# A nanobody against the helices and loop of Rpo4

Where oily and charged side chains lie close together, a binder has to cover the first without leaving the second stripped of water and unpaired. This site on Rpo4, a DNA-directed RNA polymerase subunit from Ignisphaera, posed that problem across its helices and an adjoining loop. Nothing was tested in the laboratory: all structures and effects on binding were computed.

Target sequence: MAYEVLEFHDIPNAVAKKLLEKYFQKLGGNVSELARAVMEYLDRVVKCDEDVAEELYNELKKYGFKEASISMILNIIPQSIDELKTLLVFEESIPDENVLKGIVEEINRSCSGKKA

Starting nanobody: DVQLVESGGGSVQAGGSLRLSCAASGKTSGISVMGWFRQAPGKEREGVAAGWKFLSTPYYADSVKGRFTVSLDNAENTVYLQMNSLKPEDTALYYCAAAEPPKSMELKPSDVLYWGQGTQVTVSS

Structure prediction before any mutation:
Amino acid sequence: MAYEVLEFHDIPNAVAKKLLEKYFQKLGGNVSELARAVMEYLDRVVKCDEDVAEELYNELKKYGFKEASISMILNIIPQSIDELKTLLVFEESIPDENVLKGIVEEINRSCSGKKA
Amino acid sequence: DVQLVESGGGSVQAGGSLRLSCAASGKTSGISVMGWFRQAPGKEREGVAAGWKFLSTPYYADSVKGRFTVSLDNAENTVYLQMNSLKPEDTALYYCAAAEPPKSMELKPSDVLYWGQGTQVTVSS
Repeated sequence: MAYEVLEFHDIPNAVAKKLLEKYFQKLGGNVSELARAVMEYLDRVVKCDEDVAEELYNELKKYGFKEASISMILNIIPQSIDELKTLLVFEESIPDENVLKGIVEEINRSCSGKKA
Repeated sequence: DVQLVESGGGSVQAGGSLRLSCAASGKTSGISVMGWFRQAPGKEREGVAAGWKFLSTPYYADSVKGRFTVSLDNAENTVYLQMNSLKPEDTALYYCAAAEPPKSMELKPSDVLYWGQGTQVTVSS
């Protein structure tokens, strides 16, 4: 079998769960024990609705953050500016604290299912 | 390849209200912030207000807080500026601006990718 990896992307657990669900639907429920175990793990650890997380992922990319940073943000769902800053340590520059505050607020509002 | 068209300018007496609008057309997918600047004769262009497509809290210059309200209609790619309790010092040419996310809540002229043509607001005493 000959193929090559053209690219790969770091993605948060919620987006991985969404992709794996699509894969399971194509297989009609005939999945390996390993694949089932991975899905059970993702069900336990995902903190944000998959569709919401996918939208947040795309929006956060516009800020120029690295995909690994965004994935950590959406896996952890930081509750404060300080927590968010710790997830951005690999970034060469980050937005001002008022922007970071807005990001924390919007992520938590969107992932909690809370309505404005 | 993004065009911004302002409307709603005009003349009003002090204490009055005006509503500006600015519609964006073209390749708008990269636009995350839309806002308003103004320039009075002999003065530098200054930021007035900015709305973010992703963030809930808009930015306002101190001189307009409580009097002006910025809002975005993402479906129409349109930004509005409701200007209440207008003062003669609000007289200026008002410019619509659009940008990718800047590092601060304040949209600075250097952050702006696209400018509108400007619409005149004149507030008489």

Numbering is sequential along each chain and follows no antibody scheme. All edits were to the binder, each set made on the best design so far, the working design.

## CDR2 and the helices

Predicted binding after F54N/P102V was worse than that of the starting design. In CDR2, F54 had rested against target L56, E59, L60, Y63 and E106. Asparagine hydrogen-bonded to Y63 and E106 but gave up the leucines and E59, and binder S56 lost its bond to E106. In CDR3, position 102 remained marginal. Polar bonds may have been poor compensation for lost hydrophobic cover.

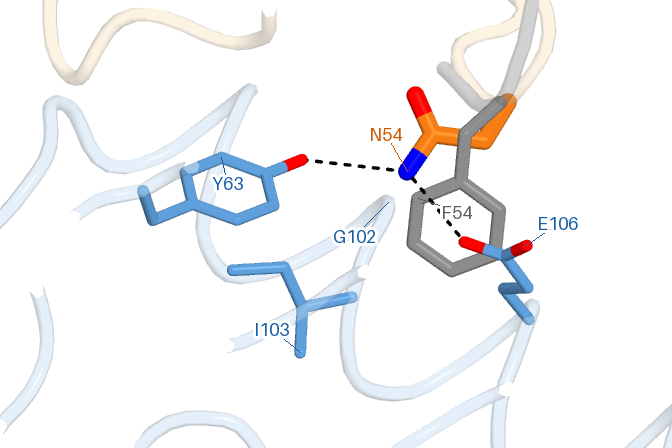
F54N near target Y63, I103 and E106, with the old side chain gray (overlaid on the new pose), the new orange and the target blue. Each close-up shows one of several predicted models, with close polar atoms joined by dashes; the text counts only contacts that most of the models share.

W52Y/L55I/K103D brought a large regression in predicted binding, and the model could not place the binder reliably. W52 had covered target Y63 and V99, L55 had met G102 and I103, and K103 in CDR3 had engaged S93, P95 and D96. Aspartate might have been repelled by target D96, but no edit could be singled out.

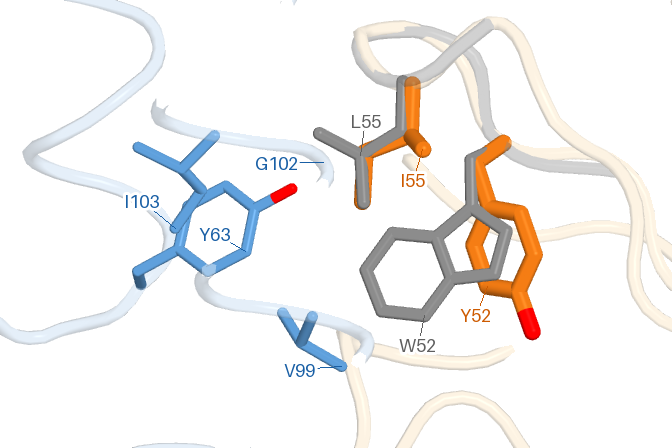
L55I and W52Y overlaid on the earlier pose, near target Y63, V99, G102 and I103.

F54D/L55G/P102T sharply lowered predicted binding and left the pose uncertain. Aspartate brought negative charge to a position flanked by target E59 and E106, while glycine removed the side chain covering G102 and I103. Either could plausibly have undone the CDR2 contact.

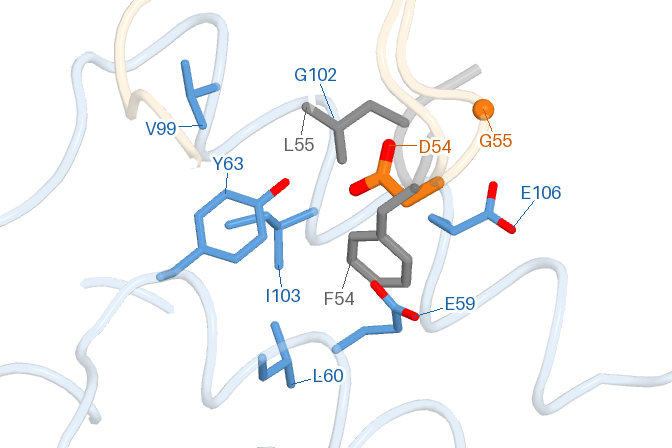
F54D and L55G overlaid on the earlier pose, near target E59, L60, I103 and E106.

## CDR3 and the target loop

With P102T/K103W/M105W, predicted binding deteriorated greatly, and no dependable complex emerged. Binder M105 had lain against target N98 and V99, and K103 along the loop. Both were flexible, and rigid indole rings may have been too bulky to replace them.

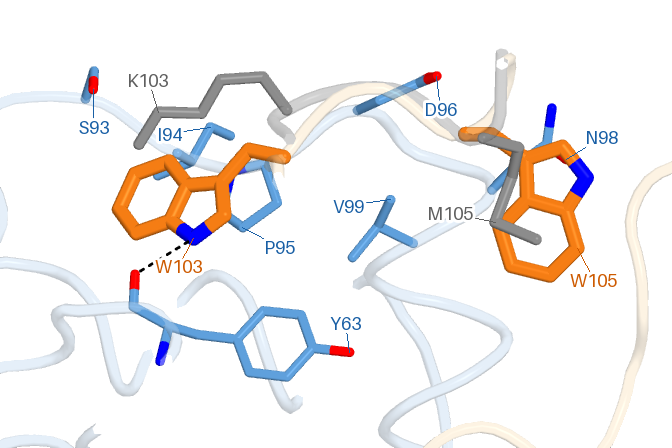
K103W and M105W near target S93, P95, D96, N98 and V99.

Binding after S32T/S56T/K103D was predicted to be far worse, again without a settled pose. S32 in CDR1 had only grazed target K62, and S56 had hydrogen-bonded to E106. Threonine could in principle preserve that bond, so suspicion fell on the recurring K103D, although it was never tested alone.

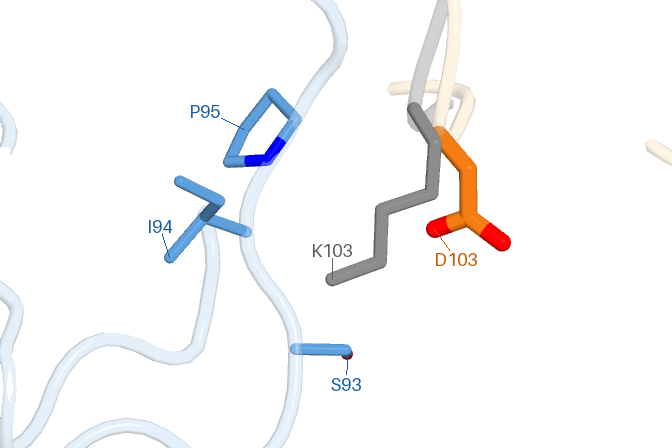
K103D overlaid on the earlier pose, near target S93, I94 and P95.

## The helical patch and the loop backbone

G30D/F54L was a predicted improvement and became the working design. Position 30 in CDR1 made no lasting contact before or after. Leucine let go of target L56 but retained E59, L60, Y63 and E106, suggesting that an aromatic ring was unnecessary. Binder S29 gained a backbone hydrogen bond to target K62, although S56 lost its bond to E106 and binder K53 came near the like-charged K62.

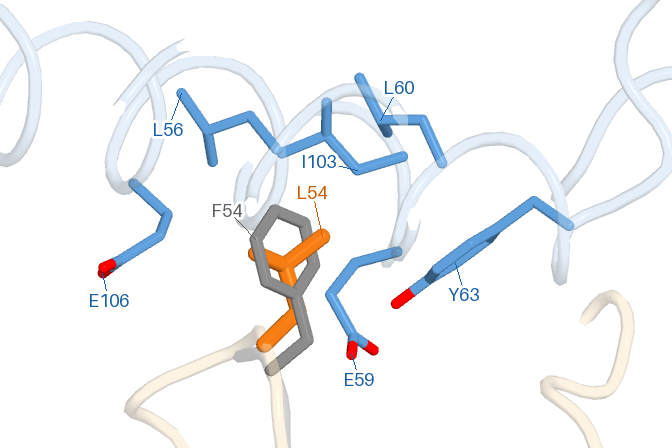
F54L near target L56, E59, L60, Y63 and E106.

K103H/L113D lowered predicted binding relative to the working design. Histidine kept lysine's contact with target P95 and the backbone-to-backbone bond with D96, adding contact with S93 and I94 and a hydrogen bond to the I94 backbone. Position 113 in CDR3 stayed clear of the target. These contacts did not explain the decline.

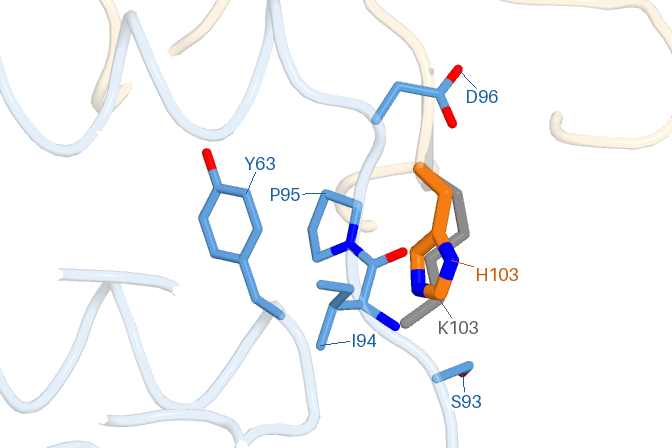
K103H near target S93, I94, P95 and D96.

## The surface around target Y63

For I31T/W52I/P101W, predicted binding deteriorated sharply and the binder's position was unresolved. I31 in CDR1 had only brushed target K62, but W52 and CDR3's P101 had both leaned on Y63, with P101 also touching K62. Shrinking one while greatly enlarging the other may have spoiled the fit.

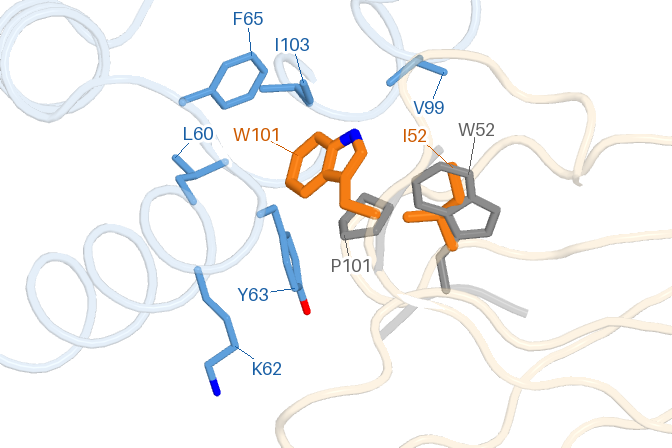
P101W and W52I near target K62, Y63, F65 and V99.

Predicted binding after L54E/L55I/S56I was far worse than that of the working design, with no trustworthy pose. S56 had no stable contact left to lose. Glutamate, like aspartate earlier, put an acid where the binder had met target L60, E59 and E106, and isoleucine altered the shape facing G102 and I103.

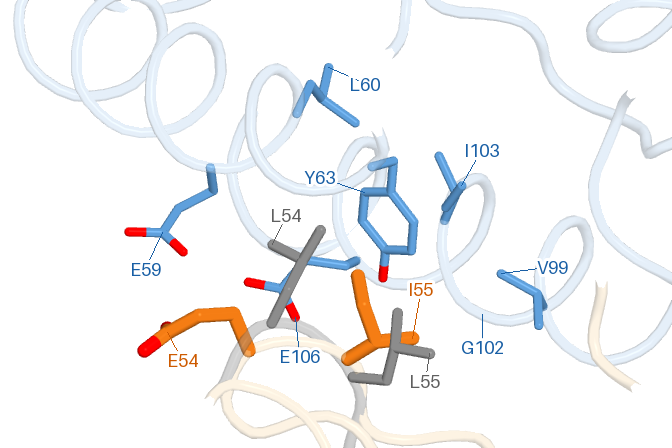
L54E and L55I near target E59, L60, G102, I103 and E106.

L55F/S56A/P101S was a large predicted regression, and its docking remained uncertain. Phenylalanine may have been too large where leucine had nestled against target G102 and I103. Serine also removed the proline ring that had met K62 and Y63 and had presumably stiffened CDR3.

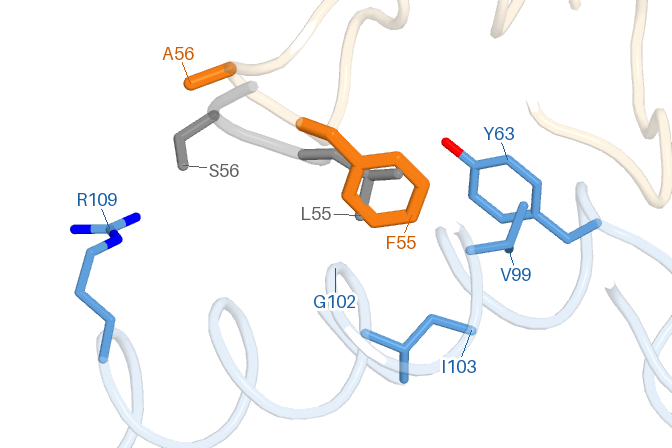
L55F and S56A near target V99, G102, I103 and R109.

## The loop edge near target E91

S32I/K103R/S104R greatly lowered predicted binding. Binder R103 kept the P95 and D96 contacts, reached target F65, hydrogen-bonded to the S93 backbone and formed a salt bridge with E91. I32 pressed on K62 and Y63, which serine had hardly reached, while position 104 stayed peripheral. However, binder W52 lost target V99 and P101 lost K62, suggesting that the larger side chains disturbed the existing fit.

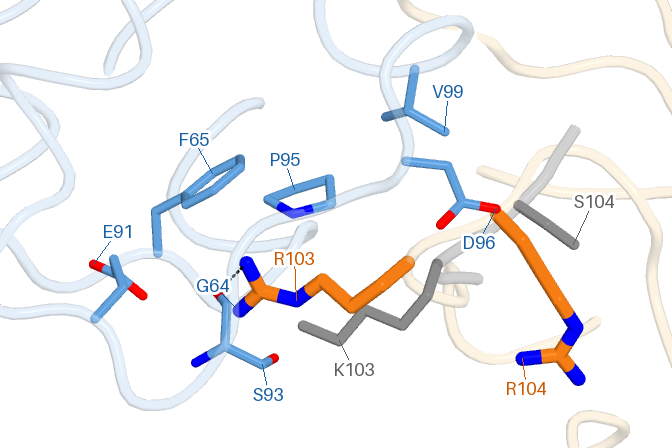
K103R and S104R near target F65, E91, S93, P95 and D96.

With L54I/P101R, predicted binding deteriorated greatly. Binder R101 exchanged target K62 for F65, bridged to E91 and bonded to the G64 and S93 backbones. Isoleucine at 54 retained E59 and L60 but lost Y63 and E106. Binder S56 regained E106 and S32 met Y63, while S29 released K62. New polar bonds apparently did not offset the altered packing.

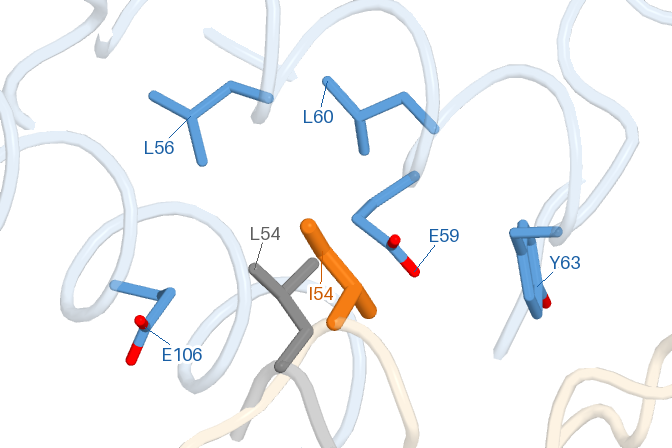
L54I near target L56, E59, L60, Y63 and E106.

## The charged rim at target E59 and K62

Predicted binding after K53R/E100P/K103H was better, making this the working design. In CDR2, R53 gained contact with target E59, though it remained near K62. Position 100 had no persistent contact, but proline may have steadied CDR3. H103 made the same loop contacts as in the weaker K103H/L113D design, so the accompanying edits presumably made the difference.

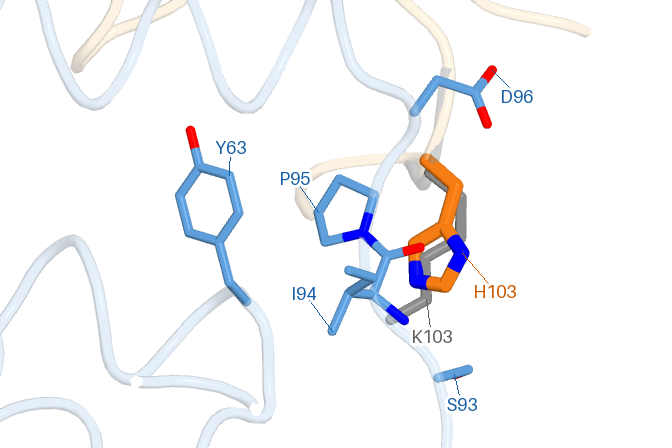
K103H near target S93, I94, P95 and D96.

S32G/W52Y/L113D was a predicted improvement and was carried forward. Tyrosine lost tryptophan's hold on target Y63 and V99, glycine only skimmed K62, and D113 remained out of contact. Meanwhile binder R53 formed a salt bridge with target E59, L54 gained contact with E59, and H103 moved its hydrogen bond from the I94 backbone to that of Y63. Smaller side chains may have let their neighbours settle. W52Y and L113D had each appeared in weaker designs, so neither was harmful in every setting.

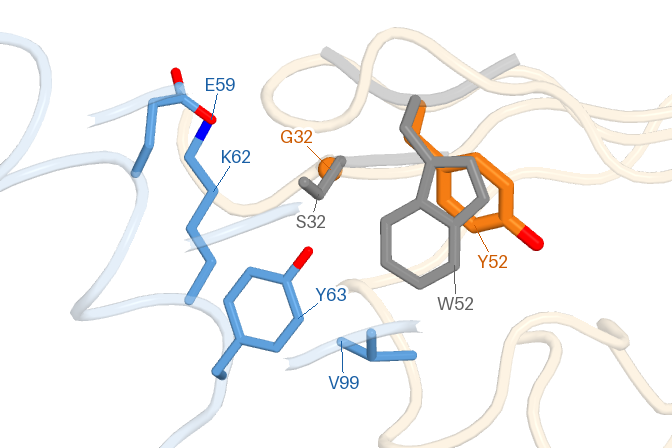
S32G and W52Y near target E59, K62, Y63 and V99.

S29R/G32F/P100F sharply lowered predicted binding, leaving no reliable pose. All three binder positions had lightly touched target K62. Larger side chains probably crowded this rim, and arginine may have added charge repulsion.

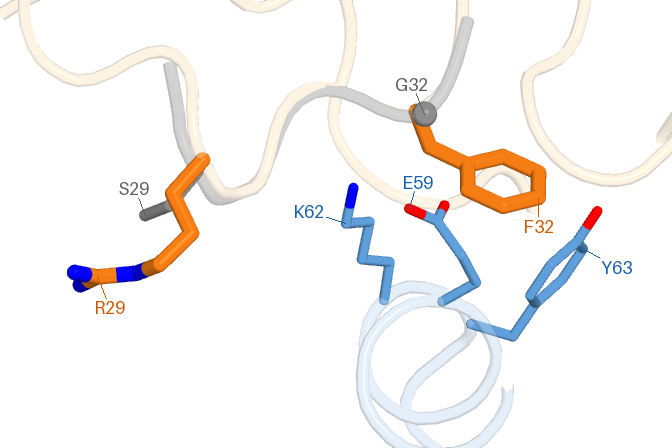
S29R and G32F overlaid on the earlier pose, near target E59, K62 and Y63.

## The assembled interface

The best design carried G30D/S32G/W52Y/K53R/F54L/E100P/K103H/L113D. It was predicted to bind far better than the start, with a confidently modelled interface.

Final nanobody: DVQLVESGGGSVQAGGSLRLSCAASGKTSDIGVMGWFRQAPGKEREGVAAGYRLLSTPYYADSVKGRFTVSLDNAENTVYLQMNSLKPEDTALYYCAAAPPPHSMELKPSDVDYWGQGTQVTVSS

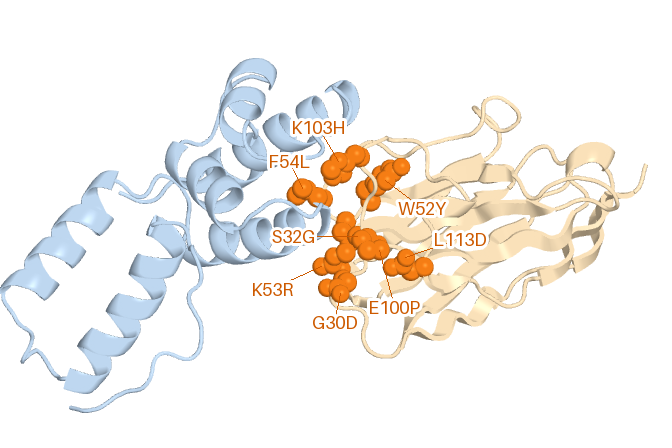
The final complex, with the target pale blue, the binder pale orange and changed side chains as orange spheres.

The predictions favored a compact hydrophobic centre on the binder: L54 against target E59, L60, Y63 and E106, L55 against G102 and I103, P101 against K62 and Y63, and M105 against N98 and V99. Around it, they favored R53 pairing with target E55 and E59, the binder's I31 backbone bonding to K62, and H103 lying along S93 and P95 while bonding to the Y63 and D96 backbones. Position 32 fared best when small, and 52 did not need tryptophan.

Because edits always came in groups, the cautions are inferences. The predictions disfavored polar or acidic residues at binder position 54, aspartate at 103, replacement of L55 or P101, added bulk at 32 or 105, and arginines reaching for target E91 at the expense of central packing.